A minibinder against precorrin-2 dehydrogenase

The starting design was an 84-residue minibinder, modelled with its first helix and several strands lying against precorrin-2 dehydrogenase from Eubacteriales. All structures and binding outcomes here were computed, not measured.

Target sequence: MGAYFPIFINMEGKQVQVFGGGTIAGRRISVLLEFGARICVTAPEISEDLKELAEREANLTLEYRTFRPGELQEADMVLAATDDKNVNDMIYRECRHKGILVNVASDKEKCDFYFPGIAREGEITVGITAGGVNHRKAAQVTADIQKLLKSQEGEDL

Starting design: MKLIINPKINPFNRKIAEKAYEKYREQFGDDDRYDMVVDEVAHAPGLWEAVDARLVRKSTGEEKELLLAIQIDEEGNVELKKLN

Modelled complex:
Amino acid sequence: MGAYFPIFINMEGKQVQVFGGGTIAGRRISVLLEFGARICVTAPEISEDLKELAEREANLTLEYRTFRPGELQEADMVLAATDDKNVNDMIYRECRHKGILVNVASDKEKCDFYFPGIAREGEITVGITAGGVNHRKAAQVTADIQKLLKSQEGEDL
Amino acid sequence: MKLIINPKINPFNRKIAEKAYEKYREQFGDDDRYDMVVDEVAHAPGLWEAVDARLVRKSTGEEKELLLAIQIDEEGNVELKKLN
């Protein structure tokens, strides 16, 4: 397991390229948009949920095509979440060559960063990771922390 | 059992809550004495989501806390765990 240092990144205005239009991509995108990321989704087919989201979210753009080798230029971050392992590997290698941070959704060994569990209430944000393992324990901790934050709503802190 | 979802929950998390409700009924039974109220869905590591819910007894309004973890993989397979 790599040494993943927990930091908070200002995502406002960051350019995120997402390859894949399915369930994993959609869930990660919905979170990133809450943090102000600018996202372009590239996939030959994109779920109806993502299409609906793009109609409401100015920061979300859709492109109906596959990854084109060499196209990564200005991305701050890349999420490789296609259903084709070979395409995900090509994306990963281009990111490594160009020094772009990449997360390959299906391969924890090919991630420069993890998507944490997130609990938010008011101005408090808590990020939770189990380092790519024991995801059920991490889900338990995420639920417990969310409950803790919610129980302090309406109290003088 | 009826499902009530906090209207402030975004469409992706609403679908997660709906799947959690259906899987809960499958695994733990459809107890018609209660309704499920989903208050929040939080992203958890991996493909897990944490579902913060309540079971509300229809006859009395008595509430029990229900904390669920749900995973939905790329193929649509659902795993649900009751956390409490």
């Amino acid at each position: 397991m790599g040494a993943y240092f927990p930091i908070f990144i200002n995502m406002e205005g960051k350019q995120v390229q997402v390859f894949g239009g399915g369930t994993i991509a959609g869930r990660r995108i919905s979170v990133l948009l809450e943090f102000g990321a600018r996202i372009c989704v590239t996939a030959p087919e994109i779920s109806e949920d993502l299409k609906e989201l793009a109609e409401r979210e100015a920061n979300l753009t859709l492109e109906y095509r596959t990854f084109r080798p060499g196209e990564l230029q200005e991305a701050d971050m890349v999420l490789a979440a296609t259903d084709d392992k070979n395409v995900n590997d090509m994306i990963y290698r281009e990111c490594r060559h160009k020094g772009i941070l990449v997360n390959v959704a299906s391969d924890k060994e090919k991630c420069d960063f993890y998507f944490p569990g997130i609990a938010r209430e008011g101005e408090i944000t808590v990020g939770i990771t189990a380092g790519g393992v024991n995801h059920r324990k991490a889900a338990q901790v995420t639920a417990d922390i969310q409950k803790l934050l919610k129980s302090q709503e309406g109290e003088d802190l | 059992m009826k499902l009530i979802i906090n209207p402030k929950i975004n469409p992706f998390n609403r679908k997660i809550a709906e799947k959690a409700y259906e899987k809960y009924r499958e695994q733990f039974g459809d107890d018609d004495r209660y309704d499920m109220v989903v208050d929040e869905v939080a992203h958890a590591p991996g493909l897990w989501e944490a579902v913060d819910a309540r079971l509300v007894r229809k006859s009395t309004g008595e509430e029990k806390e229900l904390l669920l973890a749900i995973q939905i993989d790329e193929e649509g397979n659902v795993e649900l765990k009751k956390l409490n």

On the binder's helix, F12 sat among target G26, S30, D49, L50 and L53. On strand 2, H43 hydrogen-bonded backbone to backbone with target I118, while A44 rested on target A139 and T142. Binder E49, D52, E65 and E79 formed salt bridges with target R27, K150, K147 and R136, respectively.

Round 1 introduced D39L and E65D, which according to the model left binding about the same. Position 39 only grazed target K150 with either side chain. On strand 4, the shorter D65 kept the salt bridge to target K147 but lost the packing, and elsewhere E79 lost its bridge to target R136. The starting sequence remained the working design.

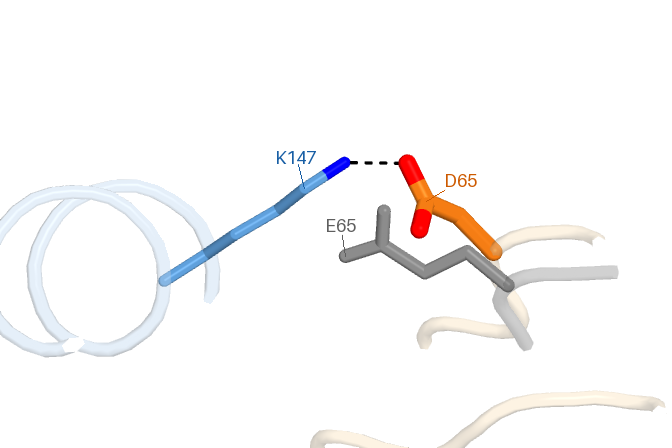
E65D beside target K147, with the old side chain in gray, the new one in orange and the target in blue. The close-ups each come from a single predicted structure, whose polar contacts are dashed; only those that persist from model to model count as bonds in the text.

Round 2 evaluated F12H with W48Y, and this binder was predicted to bind more weakly than the working design. It could not be placed reliably. Histidine may be too polar for the leucine-lined site of F12, though W48 on strand 3 had also lain against target H135, R136 and A139.

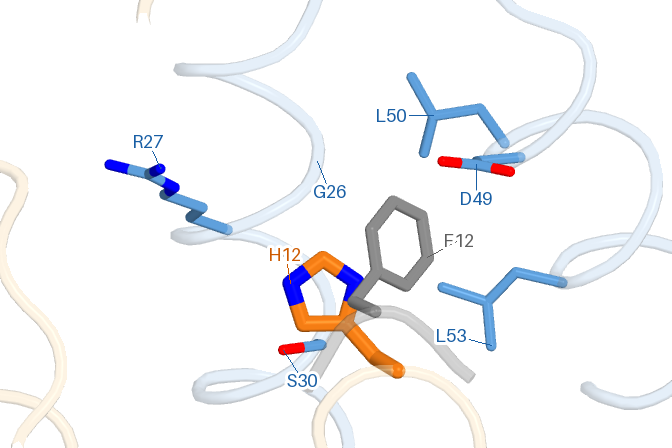
F12H among target G26, S30, D49, L50 and L53.

Following P45D and D52N in round 3, the binder was expected to bind more tightly. On strand 2, proline had rested on target G117 and A138; aspartate kept A138 and hydrogen-bonded to target H135. On strand 3, N52 traded the bridge to target K150 for packing on A143 and Q146 and a hydrogen bond to the A143 backbone. Binder A44 also gained a backbone bond with target G117. Either mutation could have been responsible, and both entered the working design.

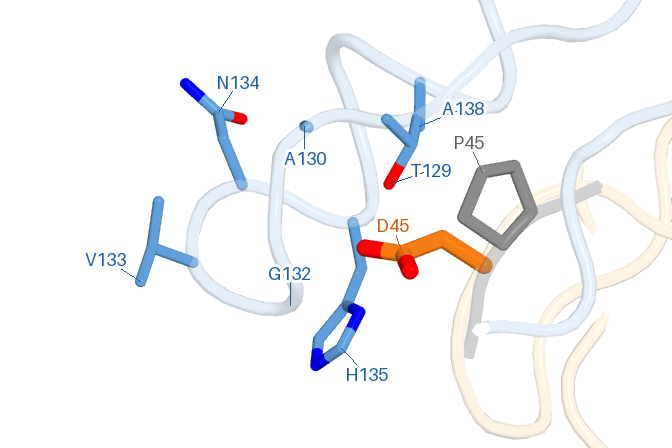
P45D near target T129, A130, H135 and A138.

Round 4 combined I16K, H43F and E49Y, which decreased binding in the model. F43 spread over target R28, V31, F115 and P116. However, K16 replaced the helix's hydrophobic contact on target R27 with a nearby positive charge, and Y49 gave up the salt bridge to that arginine. Poorer electrostatics there probably outweighed the added packing.

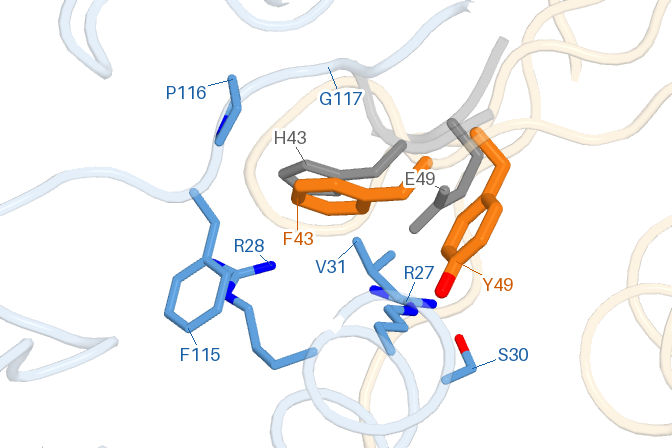
H43F and E49Y with target R27, R28, V31, F115 and P116.

Round 5 tested N10H and I72F, giving a binder predicted to be weaker than the working design. Loop residue N10 had hydrogen-bonded to target E34, whereas histidine merely brushed L53 and E57. F72 on strand 4 scarcely reached target T23. Other bonds shifted around binder residues 44 to 46, so the lost asparagine bond may be only part of the explanation.

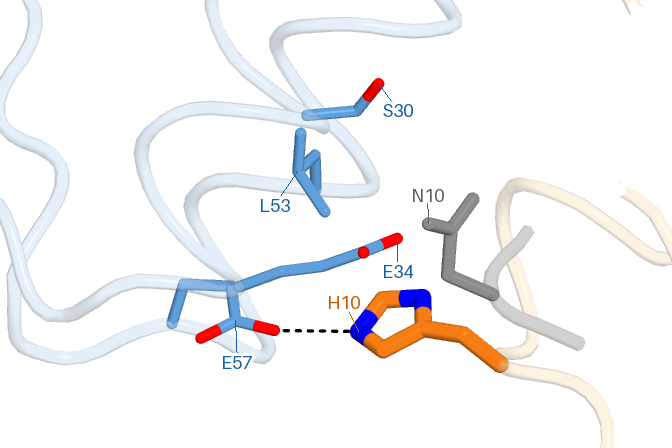
N10H near target S30, E34, L53 and E57.

After F12K and D45G in round 6, the binder was expected to bind far less tightly. No dependable complex emerged. Lysine put a charge where phenylalanine had covered target L53, and glycine removed the side chain bonded to target H135; either could have been costly.

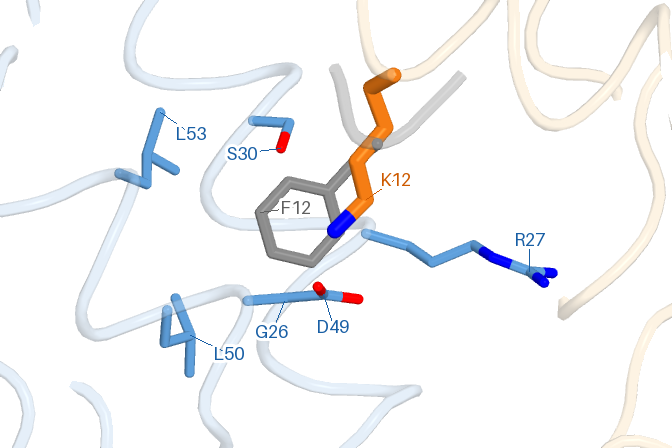
F12K with target R27, S30, D49 and L53.

In round 7, the model indicated that P11E and F12W greatly increased binding. Position 11 only skimmed target R56 before and after. Tryptophan kept the contacts with target S30, D49 and L53 and extended to G26 and R27. A larger ring filling the space between these target helices is the likelier explanation, although it was not tested alone. Both mutations were carried forward.

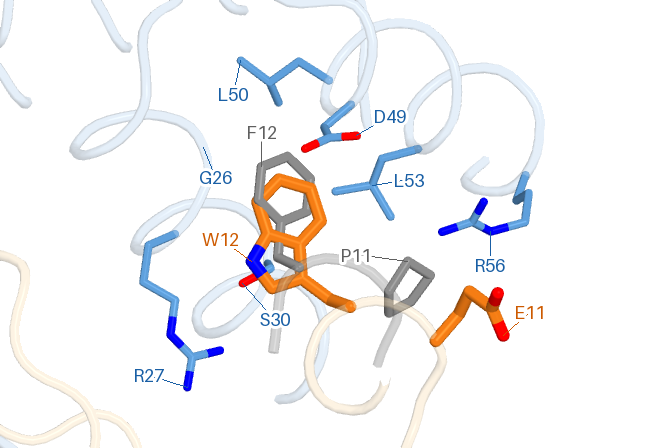
F12W and P11E with target G26, R27, S30, D49, L53 and R56.

Round 8 evaluated N13T, A42D and L83S, and predicted binding fell far below that of the working design. Previously, N13 on the helix had hydrogen-bonded to target R27, A42 on strand 2 had packed and backbone-bonded to target Q146, and L83 near the C terminus had touched target Q140. Without a trustworthy structure, the loss could not be assigned among them.

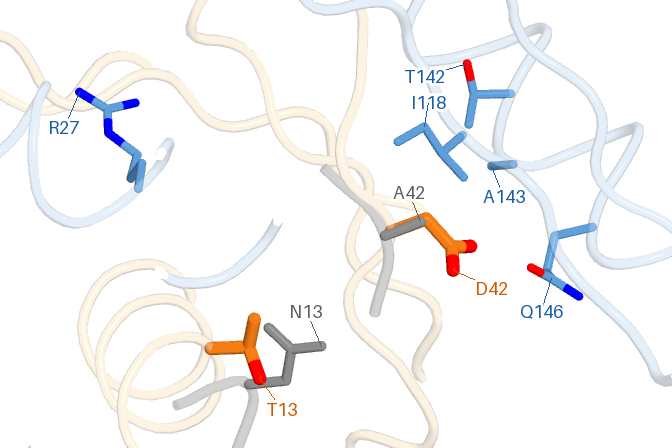
A42D and N13T with target R27, I118, T142 and Q146.

Following A44N and L83Y in round 9, the binder was expected to hold the target much less tightly. Its placement was uncertain. Asparagine may have crowded the spot where A44 tucked against target A139 and T142, but the leucine beside target Q140 had been replaced too.

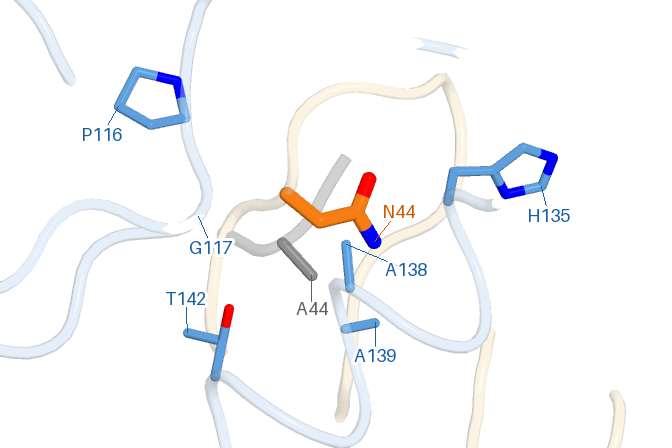
A44N among target G117, A139 and T142.

Round 10 brought E11D, K15E and K82F, which reduced modelled binding. D11 gained a salt bridge to target R56, but E15 gave up lysine's bridges to target D49 and E52 and set an acid beside D49, probably a repulsive arrangement. On strand 5, F82 also lost the backbone hydrogen bond to target R136.

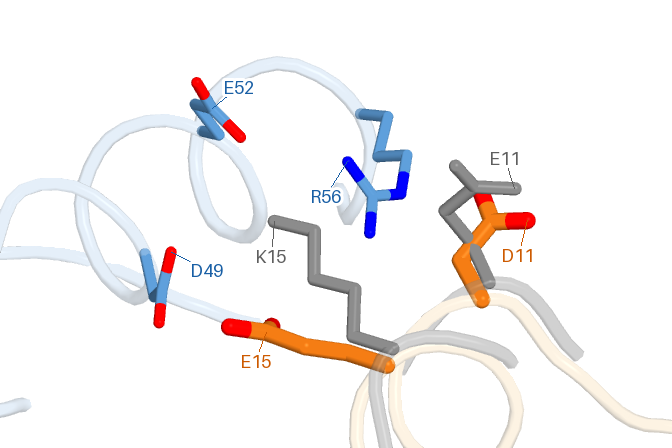
K15E and E11D facing target D49, E52 and R56.

Round 11 tested E49G, E74F and L83K, and this binder was computed to bind far more weakly than the working design. The model found no convincing placement. The mutations removed the acid paired with target R27, the loop glutamate hydrogen-bonded to target T23, and the leucine on target Q140, so several parts of the interface may have suffered together.

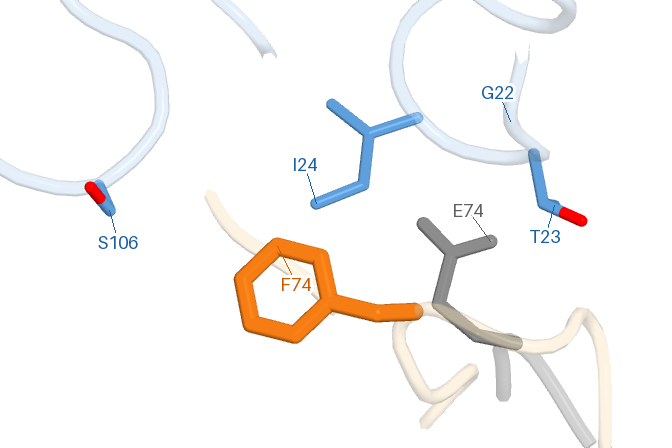
E74F near target G22, T23 and I24.

With E40S, H43Y and N52D in round 12, the binder was expected to bind less tightly. On strand 2, S40 exchanged packing on target Q146 for a hydrogen bond, and Y43 added contacts with target V31 and P116 and a hydrogen bond to R28. D52, however, lost asparagine's bonds to target A143 and Q146 and hardly engaged that helix, which plausibly outweighed the gains.

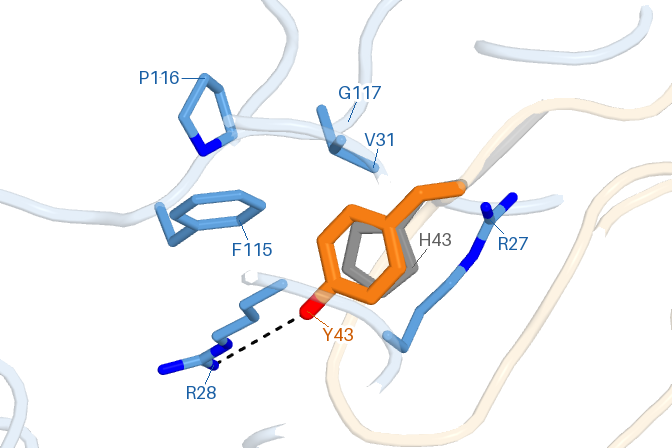
H43Y among target R27, R28, V31, F115 and P116.

Round 13 paired W12R with A42Y, sharply decreasing binding according to the model. No reliable structure resulted. Arginine would bring positive charge to a site bordered by target R27, and tyrosine might not fit where alanine had met target Q146.

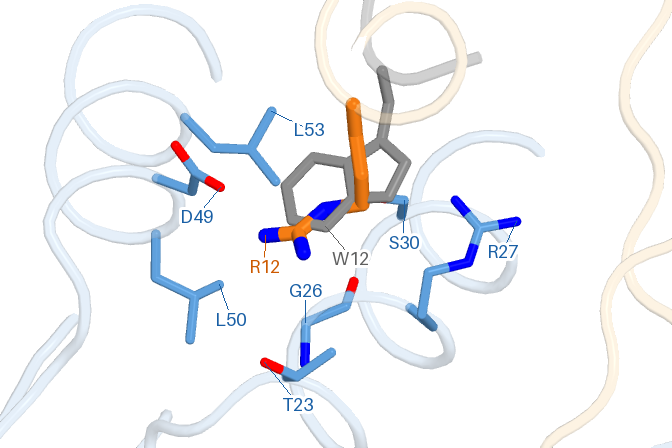
W12R with target G26, R27, S30, D49 and L53.

Round 14 evaluated A42G and L47M, and the binder was predicted to be far weaker than the working design. G42 kept its backbone bond to target Q146 but lost the packing. On strand 3, M47 retained target I24 and added R27. Nearby, A44 lost its bond with target G117 while D45 gained bonds to target T129 and A130. These mixed changes did not explain so large a drop, though glycine may have loosened the strand.

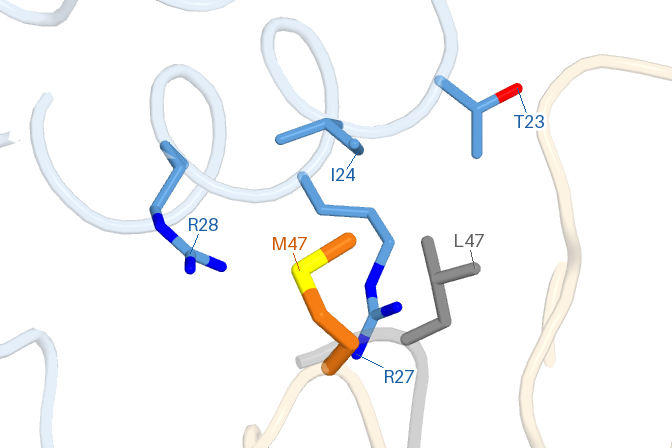
L47M beside target T23, I24, R27 and R28.

Following E40S, H43Y and L47D in round 15, the binder was expected to bind more tightly. S40 stayed against target Q146, and Y43 again packed broadly and hydrogen-bonded to target R28. D47 kept leucine's contact with target I24 and added a salt bridge to R28. Round 12 had shared the first two mutations, so the difference lay in gaining D47, keeping N52, or both. This became the working design.

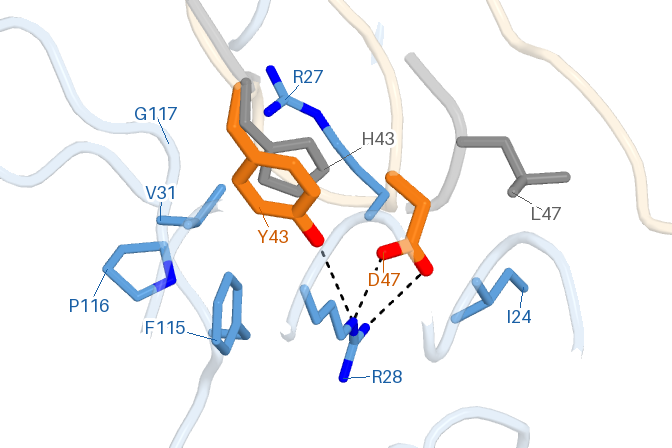
H43Y and L47D with target I24, R27, R28, V31, F115 and P116.

In round 16, K15Q and E49D left modelled binding essentially unchanged. D49 preserved the packing and salt bridge with target R27. Q15 gave up the bridges to target D49 and E52, suggesting that they were dispensable and that round 10 had suffered from repulsion or its other mutations. Neither change was kept.

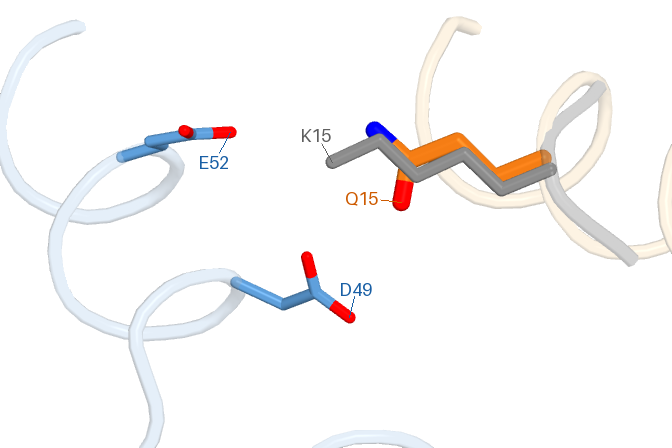
K15Q opposite target D49 and E52.

Round 17 tested Y43R and A50P, and predicted binding was much weaker than for the working design. R43 kept the backbone bond with target I118 but packed only on V31, and target R28 lost its bonds to both the tyrosine and binder D47. P50 added target A139 to alanine's contacts with T142 and A143, although proline lacks a backbone NH and may have disturbed strand 3.

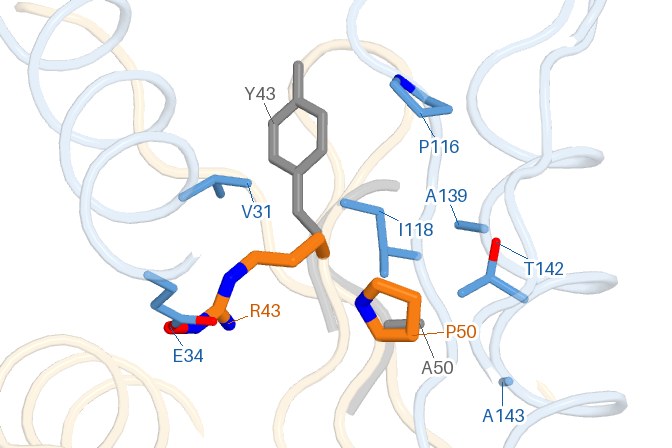
Y43R and A50P with target V31, I118, A139, T142 and A143.

After W12R, Y43W and N52D in round 18, the binder was expected to bind far less tightly. R12 replaced extensive aromatic packing with a like charge near target R27, and the helix lost its polar bonds to target R27, D49 and E52. W43 lay on target S30, V31 and I118 with no bond to R28, while D52 let go of target A143. All three could have contributed.

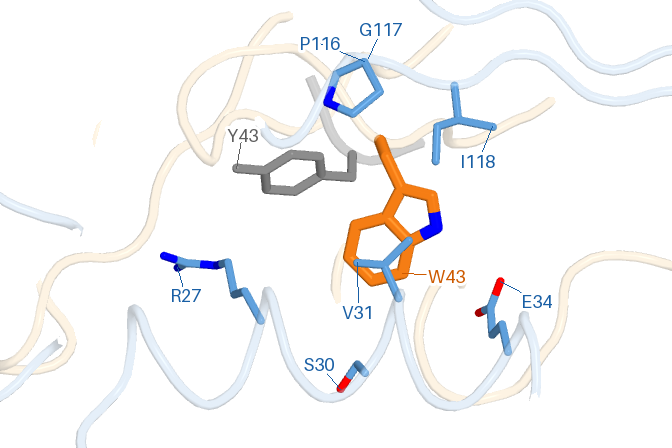
Y43W near target S30, V31, P116 and I118.

The best design came from round 15, carrying P11E, F12W, E40S, H43Y, P45D, L47D and D52N. Its interface was confidently modelled, and it was predicted to bind far better than the start.

Final design: MKLIINPKINEWNRKIAEKAYEKYREQFGDDDRYDMVVDSVAYADGDWEAVNARLVRKSTGEEKELLLAIQIDEEGNVELKKLN

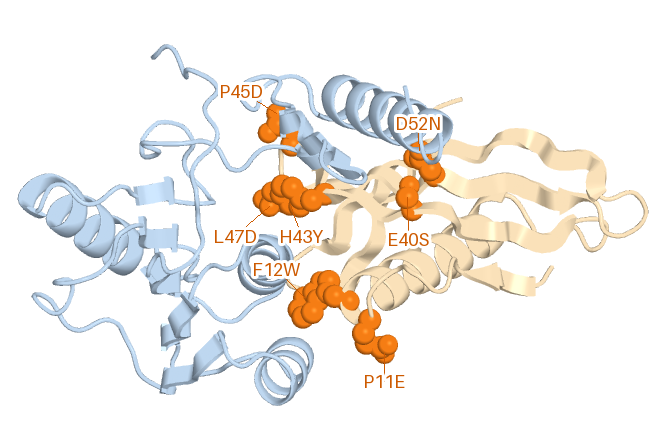
The final complex, with the target pale blue, the binder pale orange and side chains that differ from the start as orange spheres.

Although mutations always came in groups, the predictions favored a recognizable binder. It had tryptophan at 12, between the target helices bearing R27 and L53, and tyrosine at 43, covering target V31, F115 and P116 and bonding to R28 while its backbone paired with I118. Acids faced the target's arginines: aspartate at 47 for R28, and glutamate or aspartate at 49 for R27. Short polar side chains reached the target backbone, with binder D45 bonding to A130 and binder N52 to A143.

The predictions also favored keeping the binder's alanines at 42, 44 and 50, and, on similarly indirect evidence, N10, N13, E74 and L83. They argued against positive charge near target R27 and R28, an acid at binder position 15 facing target D49, histidine or a charged residue at binder position 12, and new glycines or prolines in the contacting strands.